The surface this binder covers is a largely greasy patch where an exposed strand edge runs beside a helix, with a loop near the start of the chain off to one side. It belongs to a Hedgehog/Intein (Hint) domain-containing protein from Rhodospirillales, and the binder is a 94-residue minibinder. All structures and changes in binding here come from computation, not measurement.

The target sequence: MTIEMLASHTLPPGVDQMHIDAGGHLRIGRGGGLVEFGFRFMDIPFTANTRQIQAGPIVQISGEIAPLPYSAEGIVVRRSAIAIIDASQELAHTRLAISKHKTILCVGKAPLTEPWTPVDLIAAAASVILEVRPFLQILAEILPSWPKPRTAD

The starting binder: GKEEYLRIVREAYGDPDVMELEYGGKEYIGFIVNPPELDFVILIHIAEDENPPDPNAPYFVIILIDGKTYNYYLPELTADTLREAVREAIRLYQ

Co-folded model of the target and the binder:
């Protein structure tokens, strides 16, 4: 083990000096308001934002996965997807849900401790994903459609 | 870049799941793996720090284990150095 493996709280340059203002525009030098960021997992695009609630700050995460198949498209697949969604209700910080437009959503939240760093935001998002990952993997195997990889543009 | 990090992670732990994150206009990459010492998956985030505290150790590695984070600066990023960092993080976690 080398001495350079000791823990550090310093993050890569540029992250600590930037913020996204209330209008969604990137600014340098001043923090304030809602912080939003995005990530992708299993090709699902997620959005995340910080939010102050009475219990303290949180990261709130959401992603749209895929349409829930109609019964005419496959009653067994539809019932299996609903069962997986129902089972997710026992997760501590995350759940799967069906929107009013019959799409499967992933929503979650994770607590933050002030003051937070970009590492804390990454860790919060990852904790939600690690919790829901087994459910997403099963859904990816049974659903007829899935989000496509983003091409570089 | 991220293709080199992926090769290193594959050598160390096999094919990972990938979590791509965008923050502050930059892309970051996390790798979900199952080390042999654990019964569950962890996340490994790798980046090169342009202004590291020690200029001889520019590789910043974040290891997330069951809600806890362990951070390391490494002088070289290889499968061996990555395994050393993860083993130390697991030792501290346990």
């Amino acid at each position: 083990m080398t001495i350079e493996m000791l823990a550090s709280h310093t993050l890569p340059p540029g992250v600590d000096q930037m913020h996204i203002d209330a209008g969604g525009h990137l600014r340098i030098g001043r923090g304030g308001g809602l912080v939003e960021f995005g990530f992708r997992f299993m090709d699902i695009p997620f959005t995340a934002n910080t939010r102050q609630i009475q219990a303290g700050p949180i990261v709130q995460i959401s992603g749209e996965i895929a349409p829930l198949p109609y019964s005419a498209e496959g009653i067994v697949v539809r019932r299996s997807a609903i069962a997986i969604i129902d089972a997710s209700q026992e997760l501590a910080h995350t759940r799967l849900a069906i929107s009013k437009h019959k799409t499967i959503l992933c929503v979650g939240k994770a607590p933050l401790t002030e003051p937070w760093t970009p590492v804390d935001l990454i860790a919060a998002a990852a904790s939600v994903i690690l919790e829901v990952r087994p459910f997403l993997q099963i859904l990816a195997e049974i659903l007829p459609s899935w989000p496509k990889p983003r091409t570089a543009d | 870049g991220k293709e080199e990090y992926l090769r290193i992670v594959r050598e160390a732990y096999g094919d990972p799941d990938v979590m791509e994150l965008e923050y502050g206009g930059k892309e970051y990459i996390g790798f979900i793996v199952n080390p042999p010492e654990l019964d569950f998956v962890i996340l490994i985030h790798i980046a090169e720090d342009e202004n590291p505290p020690d200029p001889n150790a520019p590789y910043f590695v974040i290891i997330l284990i069951d809600g806890k984070t362990y951070n390391y600066y490494l002088p070289e990023l290889t499968a061996d150095t990555l395994r050393e960092a993860v083993r130390e993080a697991i030792r501290l976690y346990q």

The binder's first strand pairs with the target's, its E20 and E22 forming backbone hydrogen bonds with target R40 and G38. Binder M19, L21 and Y23 rest on the greasy patch, while binder D17 forms a salt bridge with target R133. Each variant is built from, and compared with, the parent sequence, meaning the best design so far.

How do M to A at position 19 and L to V at position 74 affect the bound state? They are predicted to destabilise it. In the parent sequence, M19 lies against target F39, A125, A126 and I129, and L74, on the fifth strand, meets target M5. The variant has no reliable pose. Shortening both side chains probably costs hydrophobic contact, though neither edit can be blamed alone.

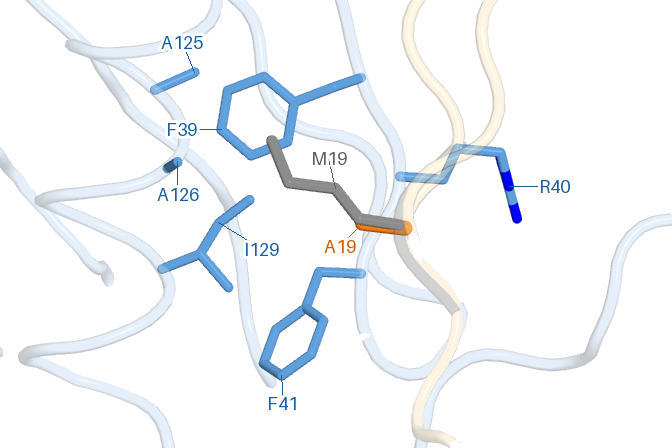
M to A at position 19, with the old side chain gray, the new one orange and target residues, including F39, A126 and I129, blue. Each close-up shows one of several predicted models, with close polar atoms joined by dashes; the text follows the consensus of the predictions, so the two can differ.

Does A to V at position 85 damage the interface? No, predicted binding holds about level. On the binder's second helix, alanine only grazes target M5, whereas valine reaches target I3. Binder L64 also picks up target A123, but these additions bring no clear benefit, and the parent sequence stays.

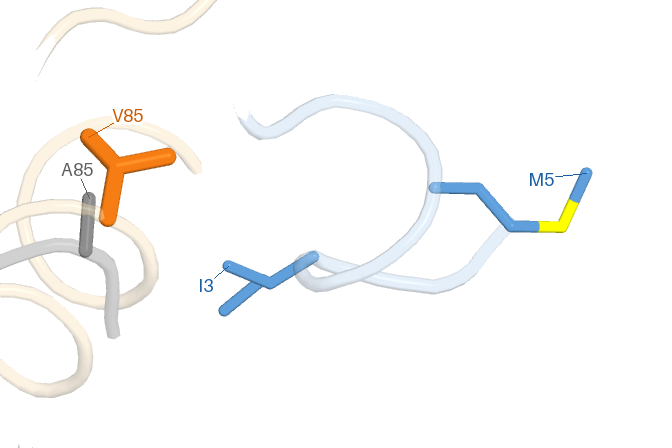
A to V at position 85, beside target I3 and M5.

Would L to K at position 21 and F to R at position 60 tighten or loosen the grip? Loosen it, by prediction. Binder L21 sits against target F37, F39 and I122, while F60, on the fourth strand, covers target L11, P12 and V119. No trustworthy pose emerges for the variant, plausibly because burying charges on these oily surfaces is costly.

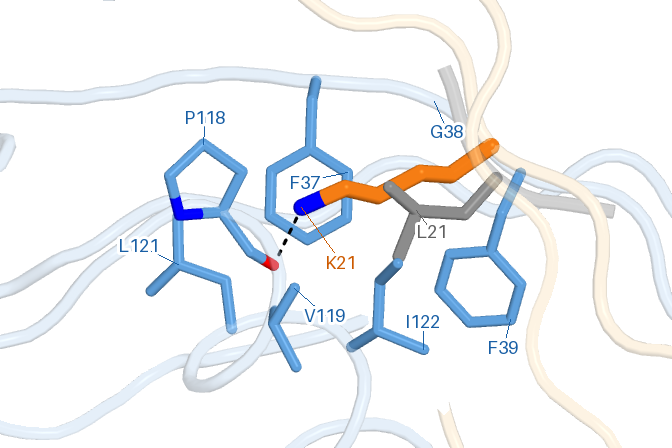
L to K at position 21, near target F37, F39 and I122.

What does D to E at position 49 do to the bound state? It is expected to become less stable. The aspartate, in a binder loop, touches target P12, and the glutamate variant cannot be placed with confidence. The edit keeps the charge and adds just one carbon, so that contact does not readily explain the loss.

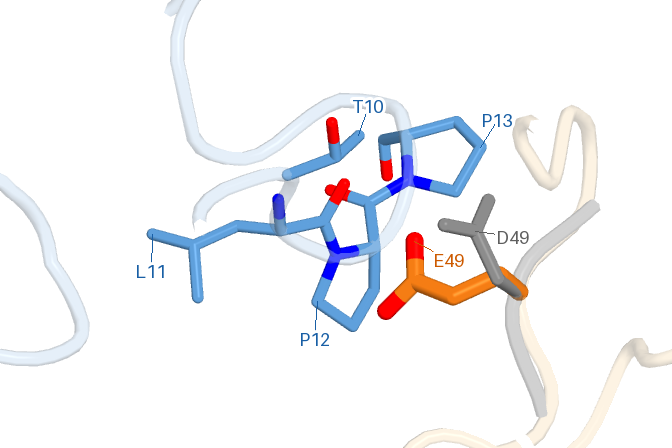
D to E at position 49, laid onto the earlier design's pose near target L11 and P12.

Do K to N at position 26 and H to Y at position 45 harm the interface? Yes, modelled binding suffers. K26, on the binder's second strand, brushes target G14, and H45, on the third, brushes target I122. The larger tyrosine might crowd the target helix, but with paired edits and no dependable pose, that is a guess.

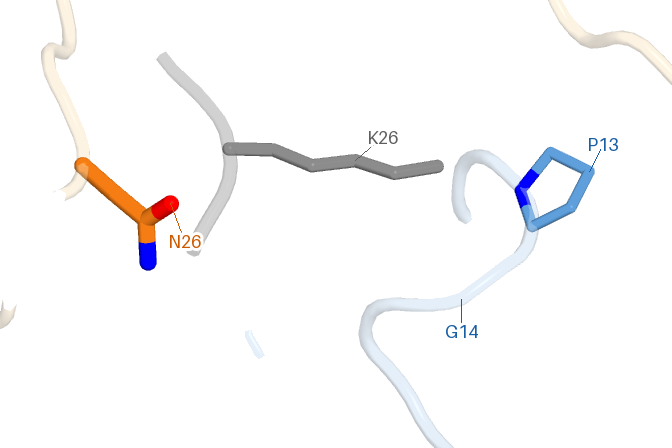
K to N at position 26, laid onto the earlier design's pose beside target P13 and G14.

Would L to F at position 21 and Y to I at position 23 strengthen or weaken the hold? Strengthen it greatly, in the prediction. Binder F21 keeps leucine's contacts with target F39 and I122, though here not F37. Binder I23 gives up tyrosine's contacts with target V15 and V35, retains F37, P118 and L121, and adds I122. Elsewhere, binder M19, Y28 and L64 gain target F41, P118 and A123, respectively. Enlarging one side chain while shrinking its neighbour may seat the strand more snugly. The edits share the credit, and both enter the parent sequence.

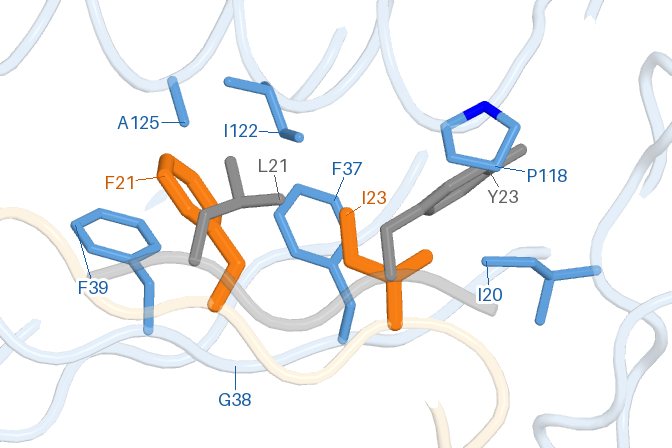
L to F at position 21 and Y to I at position 23, with target F37, F39, P118 and I122.

How does the bound state respond to F to W at position 21? It is predicted to be strongly destabilised. Tryptophan keeps target F39 and I122 and adds F37 and A125, but the binder shifts. Although its T69 gains target V119, its I23 loses target P118 and L121, and its D17 loses packing against target F41. The double ring seems too bulky, gaining contact at its neighbours' expense.

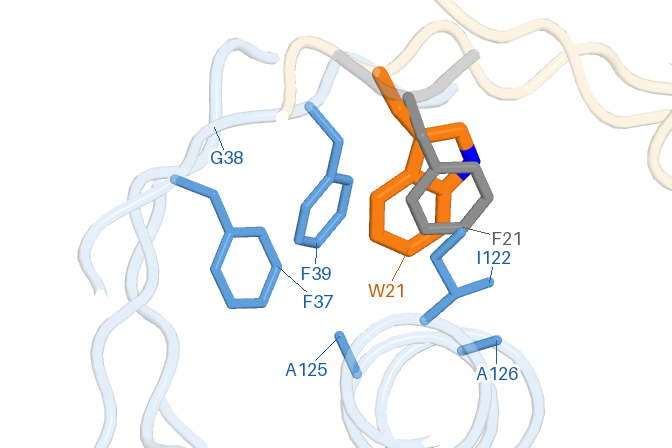
F to W at position 21, among target F37, F39, I122 and A125.

Does V to P at position 41 hurt the interface? No, computed binding improves greatly, and the proline is carried forward. Both residues rest against target L130 from a binder loop, so the contacts do not explain the gain. Proline restricts the backbone and may hold this loop in a shape suited to binding.

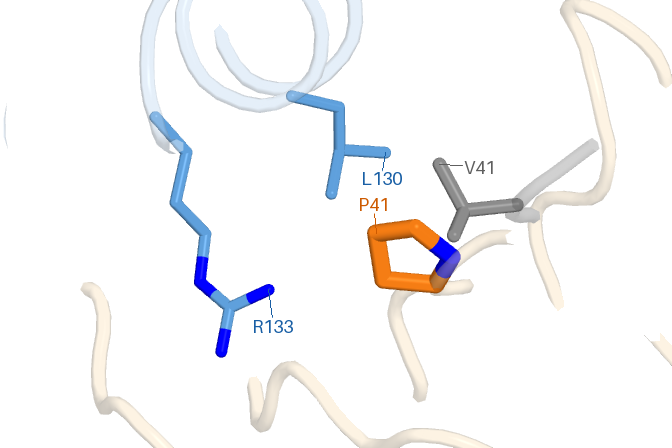
V to P at position 41, beside target L130 and R133.

Would F to Y at position 21 tighten or loosen the grip? It is expected to loosen it. Tyrosine still meets target F39 and I122 and adds a hydrogen bond to the backbone of I122. A buried hydroxyl must shed its water, and the new bond may not repay that cost.

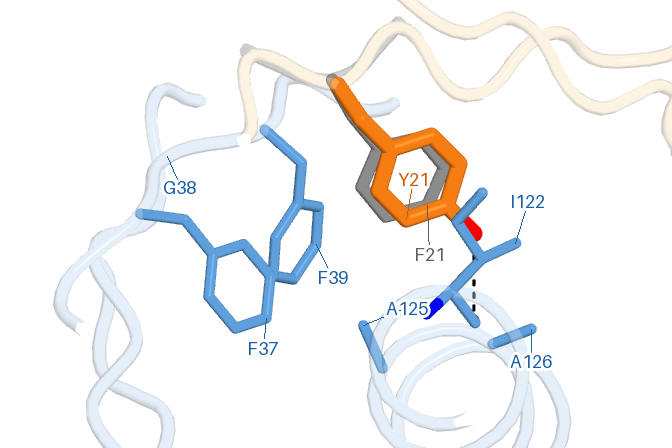
F to Y at position 21 near target F39 and I122, with the old binder laid onto the new pose.

What is the impact of F to I at position 21 on the bound state? The modelled complex is less stable. Isoleucine keeps target F39 and I122 and adds F37, while binder M19 gains target A125. Touching more residues need not mean fitting better: a flat ring may fill this space more closely than a short, branched chain.

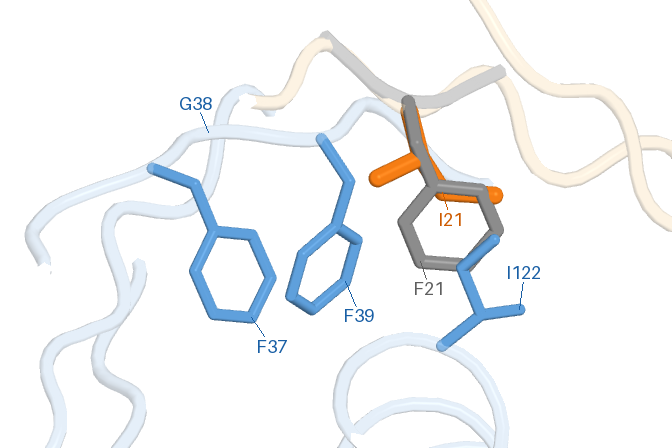
F to I at position 21 near target F37, F39 and I122, with the old binder laid onto the new pose.

Is I to M at position 62 damaging to the interface? No, it is predicted to benefit binding, and it joins the parent sequence. From the fourth strand, isoleucine reaches target V119, while methionine spans both V119 and A123. Binder H45 also gains contact with target I122, and binder F60 with target V119. The longer, flexible chain probably fills room left by the target's small alanine.

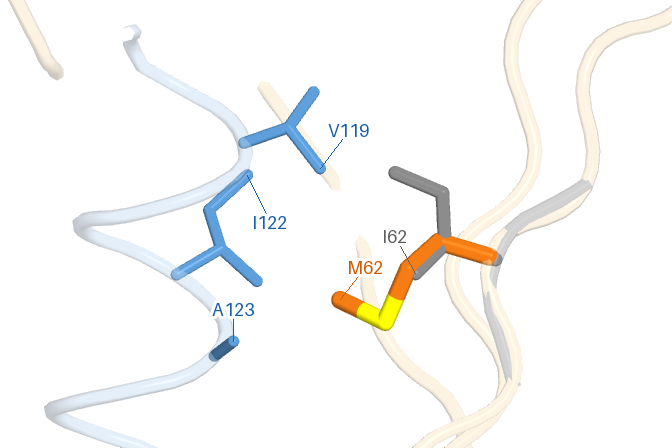
I to M at position 62 near target V119, I122 and A123, with the old binder laid onto the new pose.

Would I to V at position 42 and Y to W at position 73 firm up or relax the hold? Likely neither, by prediction, so the parent sequence stands. Either residue at binder position 42, on the third strand, only skims target L130. On the fifth strand, tryptophan trades tyrosine's glancing contacts with target E4, M5 and L6 for packing against L6 and S8. The pose moves, with no evident advantage.

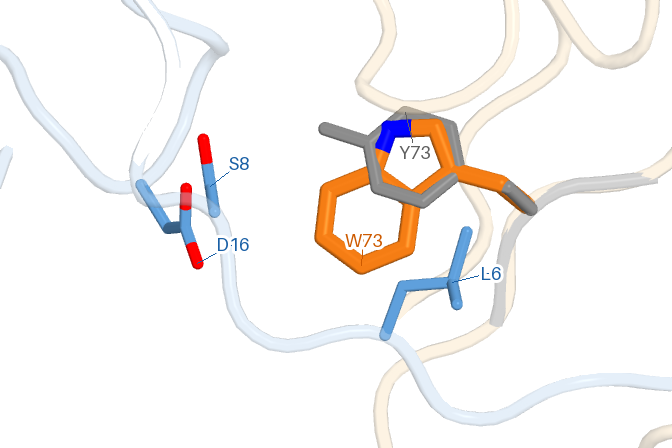
Y to W at position 73 near target L6, S8 and D16, with the old binder laid onto the new pose.

How does E to M at position 84 affect the bound state? Its computed stability is essentially unaltered, although the pose shifts. In the current parent sequence, this second-helix glutamate has no lasting target contact, and methionine finds none either. A greasier side chain presumably offers little without a partner.

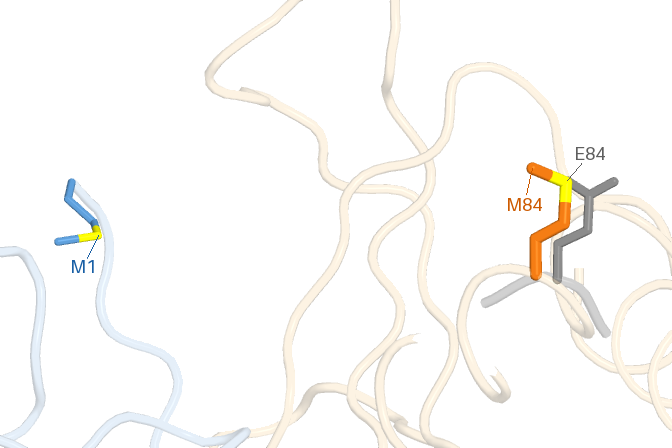
E to M at position 84, with target M1.

Does P to E at position 53 impair the interface? No, binding is expected to hold, without improving. The binder settles somewhat differently, but neither residue consistently reaches the target from this loop, which may be why the added charge is tolerated.

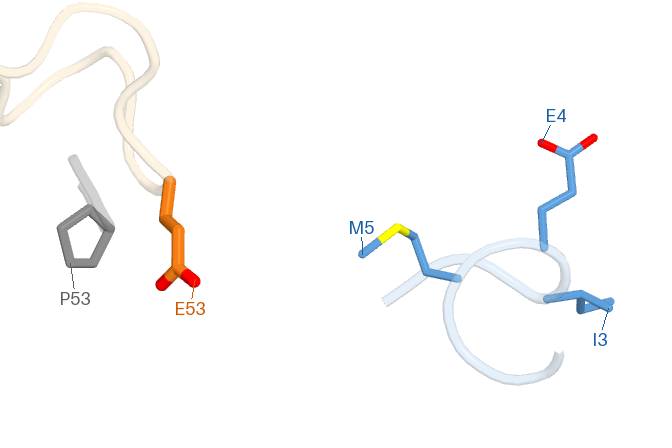
P to E at position 53, with target I3, E4 and M5.

Would G to A at position 25 tighten or loosen the grip? Probably neither, as modelled. This binder loop position makes no sustained contact before or after, so the extra methyl group appears to have nothing to press against.

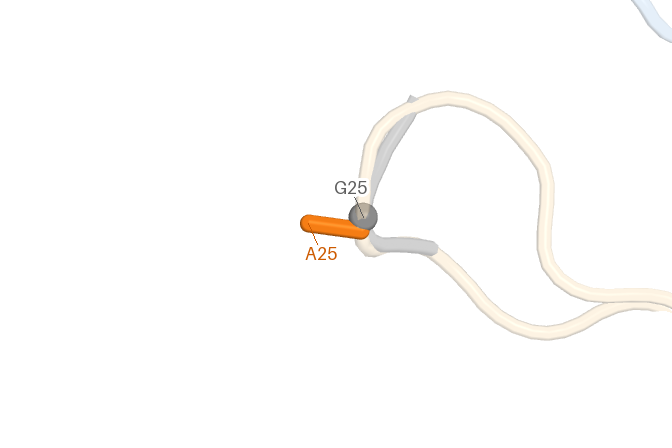
G to A at position 25, with the old binder laid onto the new pose and no target residue close enough to draw.

What do D to G at position 49 and T to Y at position 81 mean for the bound state? Its predicted stability is about the same, and neither edit is kept. Neither the loop position nor the second-helix position engages the target steadily, before or after. Binder D49 has by now lost its starting contact with target P12, so this edit has a different setting from the earlier glutamate.

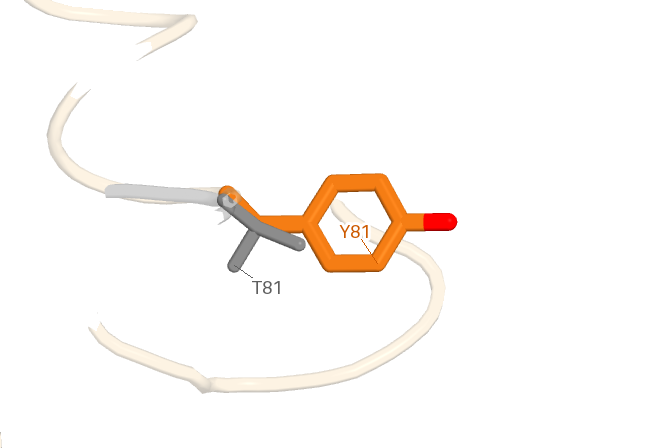
T to Y at position 81, with the old binder laid onto the new pose and no target residue near enough to show.

The best design overall carries L to F at position 21, Y to I at position 23, V to P at position 41 and I to M at position 62. It is predicted to bind far better than the start, with a confidently modelled interface.

Its sequence: GKEEYLRIVREAYGDPDVMEFEIGGKEYIGFIVNPPELDFPILIHIAEDENPPDPNAPYFVMILIDGKTYNYYLPELTADTLREAVREAIRLYQ

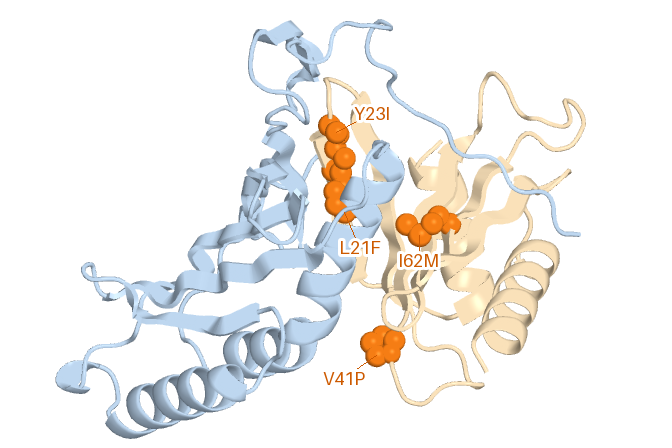
The whole final complex, with the target pale blue, the binder pale orange and side chains that differ from the start as orange spheres.

For this target, the predictions favor a binder strand that pairs with target G38 and R40 and lays well-fitted hydrophobic side chains alongside. Binder M19 covers target F39, F41, A126 and I129, while binder F21 and I23 together cover target F37, F39, P118, L121 and I122. Position 21 is particular: phenylalanine does better than the bulkier tryptophan, the more polar tyrosine or the branched isoleucine.

Along the target helix, the predictions favor proline at binder position 41, against target L130, and methionine at position 62, against target V119 and A123. Binder Y28, I32, L43, H45, F60 and L64 complete the packing, and binder D17 keeps its salt bridge with target R133, though none was edited alone. Extra contact with the loop near the start of the target chain brings little predicted gain, as do edits at positions that never reach the target. The paired edits suggest, less firmly, that a designer should avoid trimming binder M19, enlarging H45, or putting charge at positions 21 and 60.